Target, the UPF0735 ACT domain-containing protein NT01CX_1681 from Eubacteriales (possibly one domain of it): MDKYLIINTKILPEVFGKVLQAKELLRTGKAKDITEASKIVGISRSSYYKYKDFVFSVLEGTHVQKATIGFLLSHKAGTLSRILDRIAQINGNILTINQDIPVNNAASVTITFDISNMVVELNEFLREMQEMDNVVKVSLIAME

Starting design, an 80-residue minibinder: SEEDEGEKVPVIVYDDEDLKNPRAVRYLKRAMKKVDEKALARWFKKVFGPELSDEELEKELKEFAKKNKELNKELKKKLQ

The two are predicted to dock like this:
Amino acid sequence: MDKYLIINTKILPEVFGKVLQAKELLRTGKAKDITEASKIVGISRSSYYKYKDFVFSVLEGTHVQKATIGFLLSHKAGTLSRILDRIAQINGNILTINQDIPVNNAASVTITFDISNMVVELNEFLREMQEMDNVVKVSLIAME
Amino acid sequence: SEEDEGEKVPVIVYDDEDLKNPRAVRYLKRAMKKVDEKALARWFKKVFGPELSDEELEKELKEFAKKNKELNKELKKKLQ
Repeated sequence: MDKYLIINTKILPEVFGKVLQAKELLRTGKAKDITEASKIVGISRSSYYKYKDFVFSVLEGTHVQKATIGFLLSHKAGTLSRILDRIAQINGNILTINQDIPVNNAASVTITFDISNMVVELNEFLREMQEMDNVVKVSLIAME
Repeated sequence: SEEDEGEKVPVIVYDDEDLKNPRAVRYLKRAMKKVDEKALARWFKKVFGPELSDEELEKELKEFAKKNKELNKELKKKLQ
């Protein structure tokens, strides 16, 4: 299980804030390469490479906005409905539902939903789904 | 361990303006449940170790960890 460090930028050397600003410029297209981004924020390319993998802005975490989850269901009709209702109840916004052909009477359903405003932690939601009746398997396929 | 070096070590950096963003606040609430103080020493040594003597490194780490612990206590209160 991954662990976190949480650090306020005011106790970090200024170079870390500039590295994070350069990352944002690259992500948004306001700088086309590392050379331009580094020049804009006032650091060397070597400082950018030195620190880029050691710090991440909290705002980078807020850009993870979608989860794709696979469900294997022993009985689809009522169970899928309960899953969709729960996603809506916790402020997930359903984007796609993909269904595979059943195998041995088990339904395989993949749901992608926006987790930007979700009021339950994703891992807690996954645990809840695994404990639900008729849910044989729950898999986190992707986070975007 | 060497497996940790290339992995996503989530050292989350925030400033006080981020606390006005509800998405950032939710993310920080989740991350606070999984904070590992032992990882701070490893991170600090990887980042600042090449630039400091062993004596300076130990002194600077101690002061940094104390400040960070106080700020995380304040953050935890603000996130309630």

The binder slots a strand, residues 11 to 14, between two target strands, pairing with the backbone around target Leu5 and Ile7 on one side and target Phe56 on the other. Its helices cover the surrounding hydrophobic surface, including target Tyr4, Ile11, Phe16 and Val58. All structures and outcomes here are computed predictions, not measurements. Residues belong to the binder unless marked as the target's.

## Candidate 1

Val13 to Lys and Lys34 to Leu leave predicted binding about the same. Lys13 still lies against target Leu12 and Leu20, perhaps through its aliphatic stem, and Leu34 keeps the backbone hydrogen bond to target Tyr4. Neither mutation is kept.

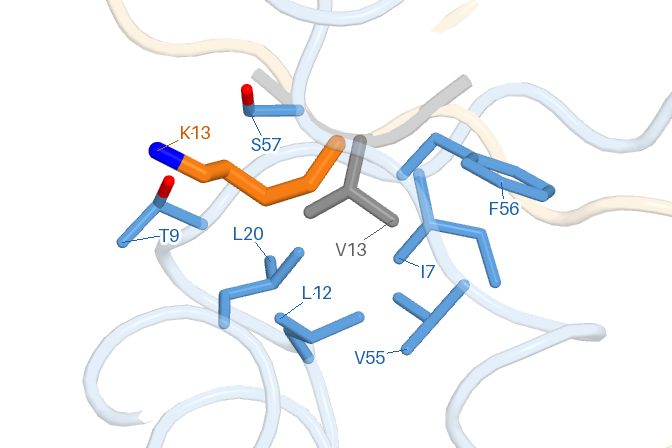
Val13 to Lys, with the old side chain gray, the new one orange, and target residues including Leu12 and Leu20 blue. Dashes in these pictures mark polar contacts in a single prediction; the text goes by what most predictions agree on, which may be fewer bonds.

## Candidate 2

With Tyr27 to Phe and Val47 to Ala, predicted binding is stronger, and both carry forward. Without its hydroxyl, ring 27 trades target Gly61 for Tyr4, plausibly a better aromatic fit. Ala47 keeps target Phe16 but loses target Tyr51 and Phe54. Either mutation could be responsible.

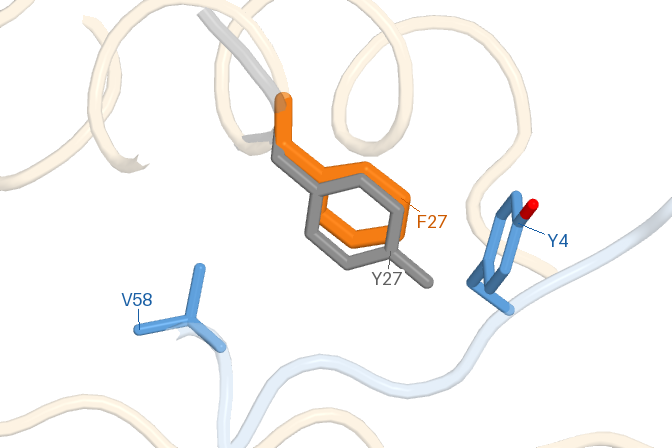
Tyr27 to Phe beside target Tyr4 and Val58, with the old binder overlaid on the new pose.

## Candidate 3

Lys34 to Met, Asn68 to Val and Leu75 to Val make predicted binding far weaker than for the best design so far. Valine's side chain cannot form Asn68's hydrogen bond to the backbone of target Ile6, a likely cost. Met34 adds contact with target Met1, while position 75 had little contact to lose.

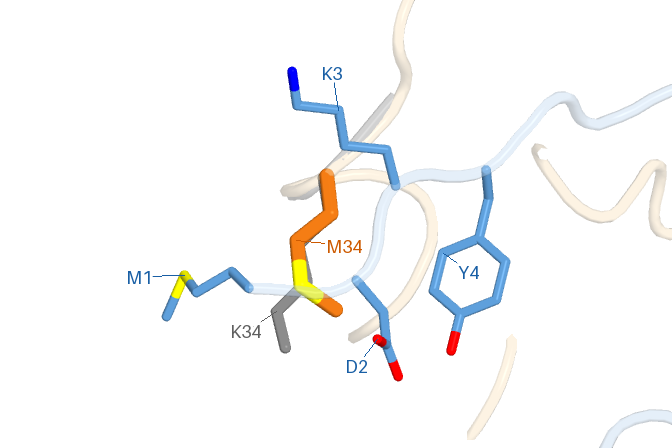
Lys34 to Met near target Met1 through Tyr4, with the old binder overlaid on the new pose.

## Candidate 4

Ala47 to Val, Phe48 to Tyr and Asn68 to Trp strengthen predicted binding, and all are kept. Tryptophan's ring NH can donate a hydrogen bond, and the link to target Ile6 survives. Val47 adds target Pro13, which ring 48 touches before and after. Fuller coverage of this nonpolar patch may help.

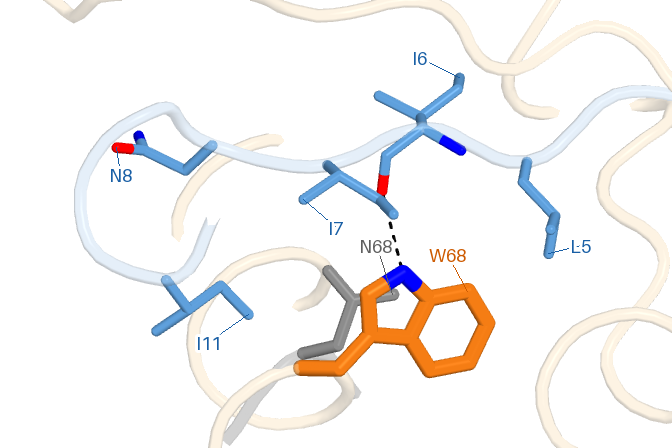
Asn68 to Trp beside target Ile6, Ile7 and Ile11.

## Candidate 5

After Pro10 to Thr and Trp68 to Asn, predicted binding is weaker. Thr10 adds a backbone bond to target Lys3, and Asn68 preserves the one to target Ile6. However, Val11 loses its backbone bond to target Phe54, so the strand pairing may suffer.

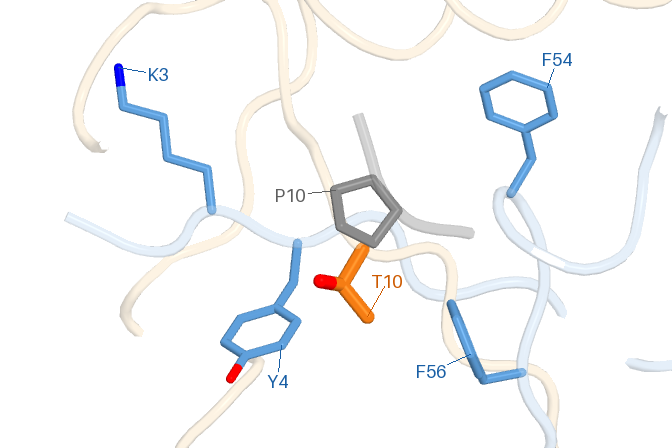
Pro10 to Thr among target Lys3, Tyr4, Phe54 and Phe56.

## Candidate 6

Asp18 to Glu, Asp36 to Ser and Val47 to Ala give far weaker predicted binding. Ala47 loses target Pro13, while the other two keep their partners. Ser36 removes a negative charge beside target Lys3, which could matter, but the contacts do not explain so large a drop.

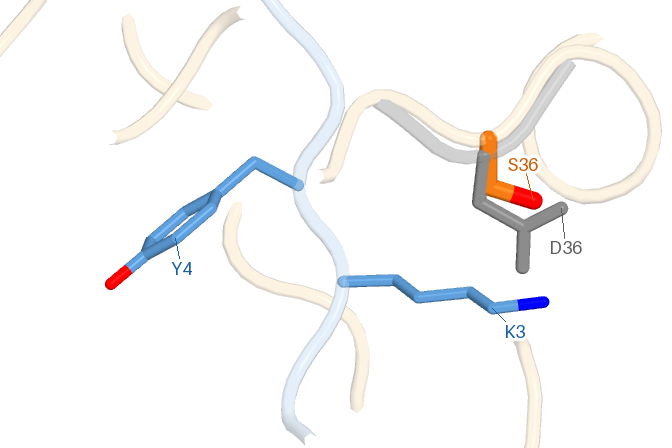
Asp36 to Ser beside target Lys3 and Tyr4, with the old binder overlaid on the new pose.

## Candidate 7

Lys34 to Asn, Trp43 to Tyr and Trp68 to Asn yield stronger predicted binding, making this the best design so far. The smaller ring at 43 keeps target Leu5 and exchanges target Ile7, Pro13 and Phe16 for Phe54. Meanwhile Phe64 regains target Ile7, and Val47 reaches target Val15 and Tyr51, suggesting the helices settle better. Positions 34 and 68 retain their hydrogen bonds, and no mutation can take sole credit.

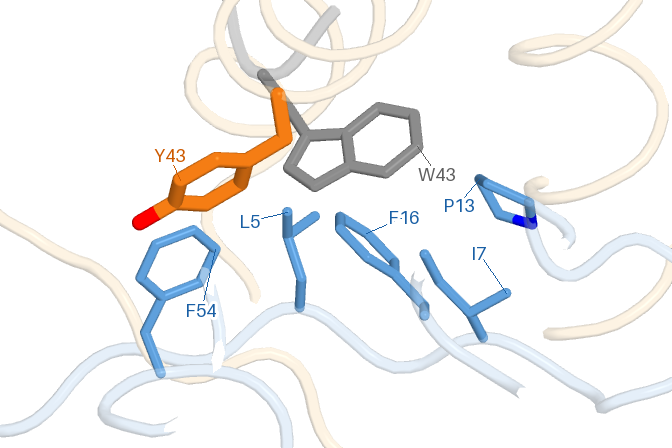
Trp43 to Tyr among target Leu5, Ile7, Pro13, Phe16 and Phe54.

## Candidate 8

With Pro22 to Gln, Leu40 to Lys and Phe64 to Met, predicted binding is far weaker. Phe64 spanned target Ile7, Ile11 and Pro13, whereas methionine only grazes target Ile11, and Asn68 loses its hydrogen bond. Lys40 also brings a charge against nonpolar target Leu5. Either could hurt; position 22 stays off the interface.

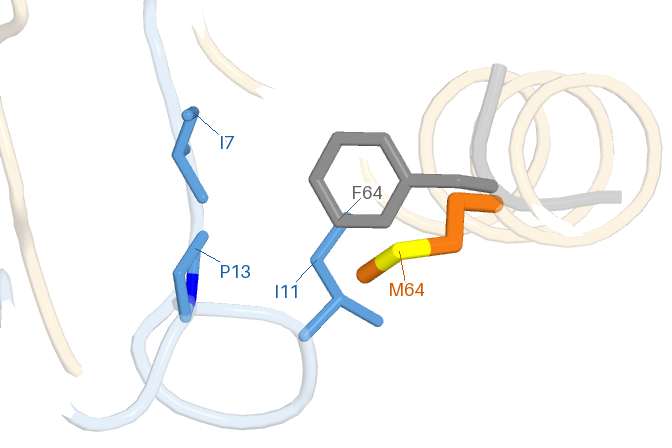
Phe64 to Met beside target Ile7, Ile11 and Pro13.

## Candidate 9

Lys8 to Arg, Tyr14 to Phe and Arg26 to Pro weaken predicted binding. Phe14 loses the hydroxyl's hydrogen bond to target Asn8 and the contact with target Val58, and Asp16 also releases target Asn8. Arg8 leaves target Phe54, and proline may strain the second helix, so the cause is uncertain.

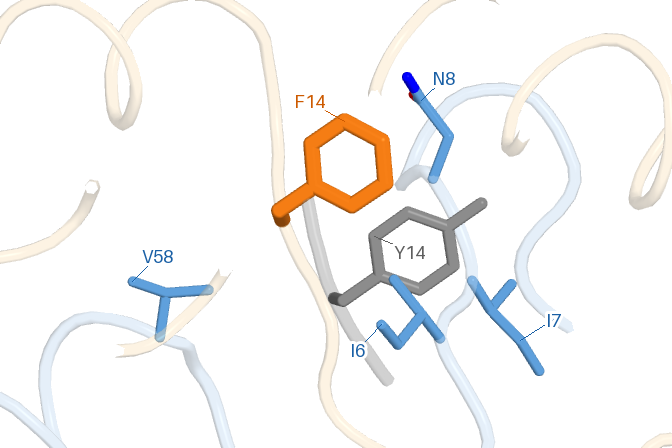
Tyr14 to Phe beside target Ile6, Ile7, Asn8 and Val58.

## Candidate 10

Pairing Lys8 to Arg with Tyr14 to Ala makes predicted binding weaker. This time Arg8 stays against target Phe54, which points toward position 14. Alanine preserves the backbone pairing but gives up all the ring's contacts, from target Ile6 to Asn8 and across to target Val58.

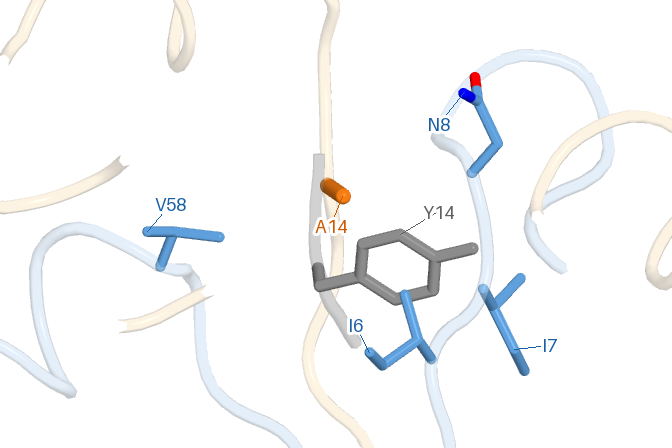
Tyr14 to Ala beside target Ile6, Ile7, Asn8 and Val58.

## Candidate 11

Val13 to Ile, Tyr14 to Val and Arg23 to Glu leave predicted binding far weaker. Ile13 touches more of the target, but Val14 and Asp16 no longer bond to target Asn8, and Glu23 loses arginine's hydrogen bond to target Gln65. These polar losses may add to the cost of removing the ring.

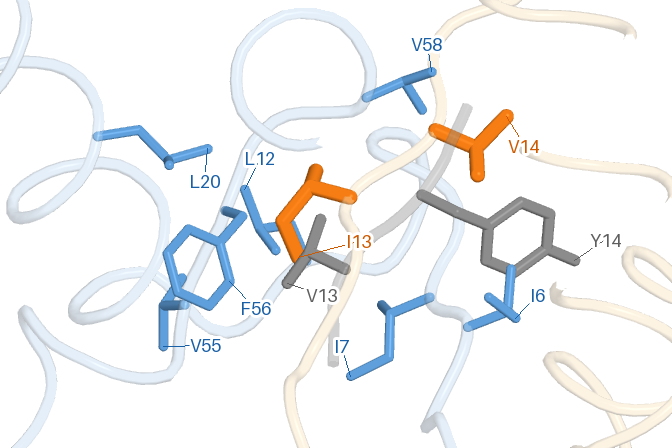
Val13 to Ile and Tyr14 to Val among target Ile6, Leu12, Leu20 and Val58.

## Candidate 12

With Pro10 to Asp, Asp16 to Asn and Arg26 to Ser, predicted binding is essentially unchanged, and none is kept. Asn16 loses the salt bridge to target Lys10 but still bonds to target Asn8, and Arg26 was only marginally engaged. The salt bridge looks dispensable, unless gains such as Asp10's backbone bond to target Lys3 compensate.

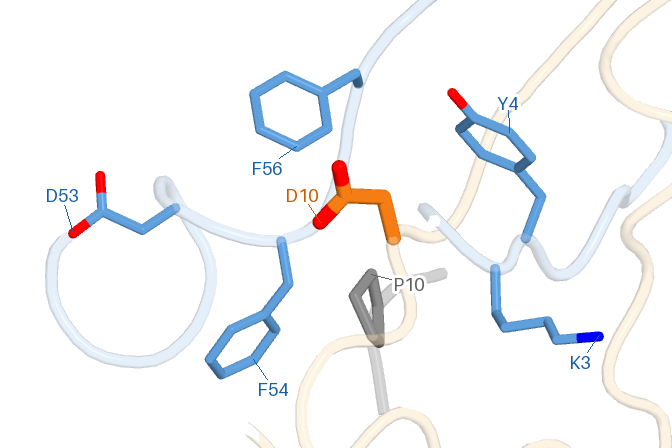
Pro10 to Asp near target Lys3, Tyr4 and Phe56.

## Candidate 13

Val11 to Leu, Met32 to Trp and Leu75 to Val produce weaker predicted binding. Leu11 extends to target Phe16 and Phe54, Trp32 stays on target Ile6, and Val75 makes no lasting contact. Tyr14 and Asp16 both lose their hydrogen bonds to target Asn8, perhaps because the added bulk shifts the strand.

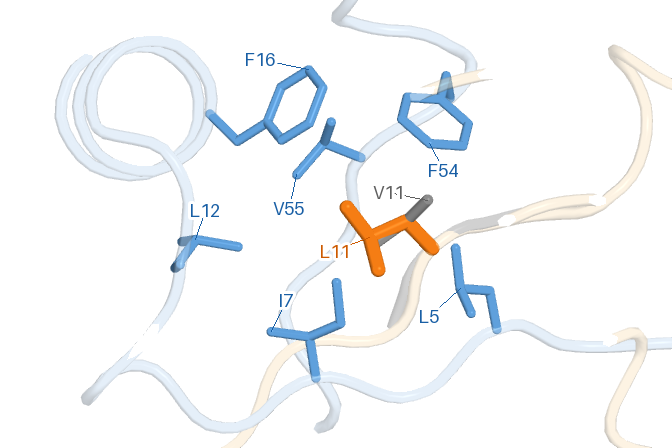
Val11 to Leu among target Leu5, Ile7, Phe16, Phe54 and Val55.

## Candidate 14

Combining Pro10 to Ile and Val47 to Ala weakens predicted binding. Ile10 adds contacts with target Asp2 and Lys3, but Ile12 loses target Phe56. Ala47 trades target Val15 and Tyr51 for Pro13. That alanine accompanied a gain in candidate 2, so either its effect depends on context or position 10 bears the cost.

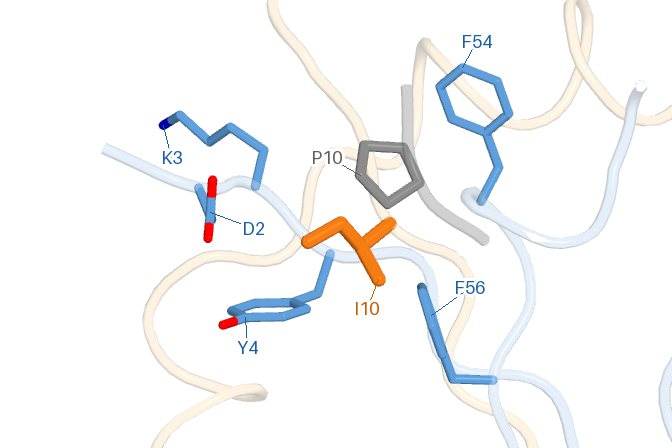
Pro10 to Ile near target Asp2, Lys3, Tyr4 and Phe56.

## Candidate 15

After Pro10 to Tyr, Val13 to Tyr and Lys46 to Asp, predicted binding is far weaker. Both tyrosines gain contacts, with Tyr13 reaching target Ile7 and Phe16. Yet Asp46 largely withdraws from target Lys50 and Tyr51, and Tyr48 leaves target Pro13. A large ring at 13 may crowd the patch that the third helix covers.

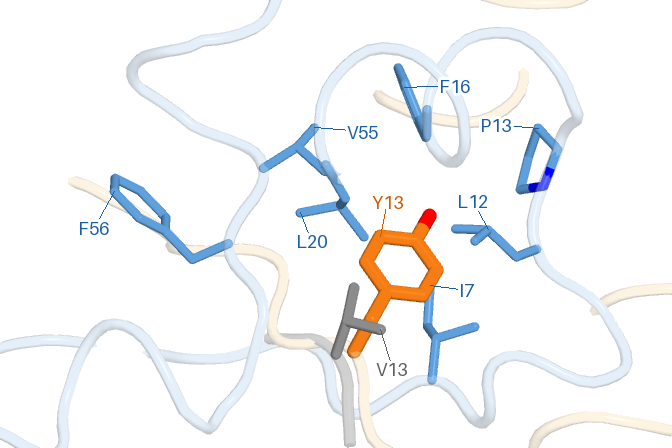
Val13 to Tyr among target Ile7, Leu12, Pro13, Phe16 and Leu20.

## Candidate 16

Asp18 to Ser, Arg23 to Val and Leu40 to Val hold predicted binding about level and are not kept. Val40 maintains the nonpolar contact with target Leu5. Ser18 loses target Val58, Val23 loses target Gln65, and Asp16 releases target Asn8 and Lys10, suggesting these peripheral contacts matter little.

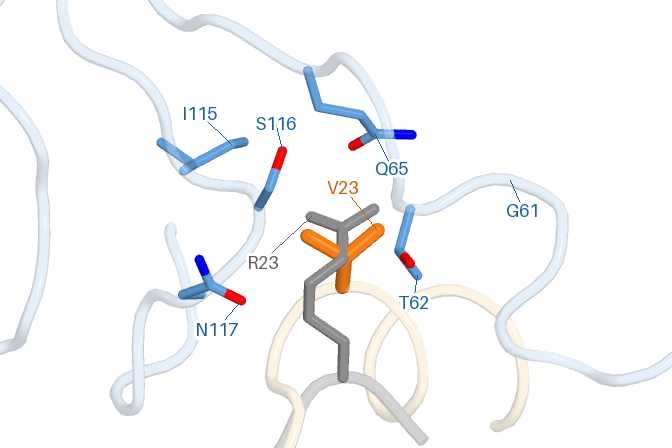
Arg23 to Val near target Thr62, Gln65 and Asn117.

## What this target wants

The best design overall is candidate 7, with far stronger predicted binding than the start and a confidently modelled interface. Its net mutations are Tyr27 to Phe, Lys34 to Asn, Trp43 to Tyr and Phe48 to Tyr.

Final sequence: SEEDEGEKVPVIVYDDEDLKNPRAVRFLKRAMKNVDEKALARYFKKVYGPELSDEELEKELKEFAKKNKELNKELKKKLQ

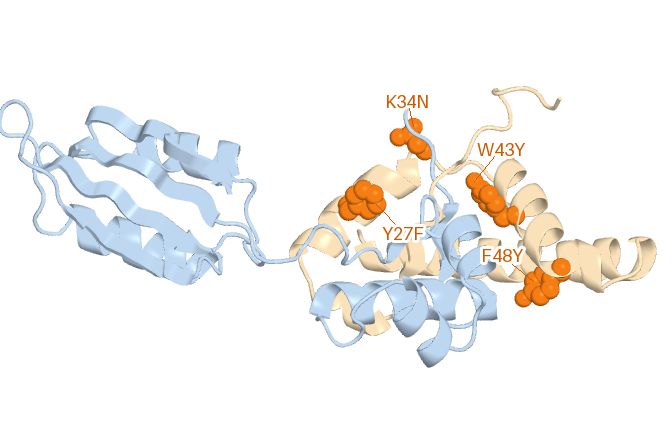
The final complex, with the target pale blue, the binder pale orange and side chains that differ from the start as orange spheres.

The predictions favor a strand paired on both edges, with compact valines at 11 and 13 and a tyrosine at 14 that covers target Ile6 and bonds to target Asn8. Around it, they favor aromatic rings: Phe27 against target Tyr4, Tyr43 against target Leu5 and Phe54, Tyr48 against target Pro13, and Phe64 across target Ile7 and Ile11. Position 40 appears to need a nonpolar side chain, and position 68 a hydrogen-bond donor, Asn or Trp, for the backbone of target Ile6. Positions 16, 18, 23 and 34 seem to allow some variation.

Because the mutations came in groups, these assignments remain inferences. The predictions argue against removing the rings at 14 or 64, charging position 40, or adding bulky hydrophobic groups at 10, 11 and 13, where extra contacts never brought stronger predicted binding.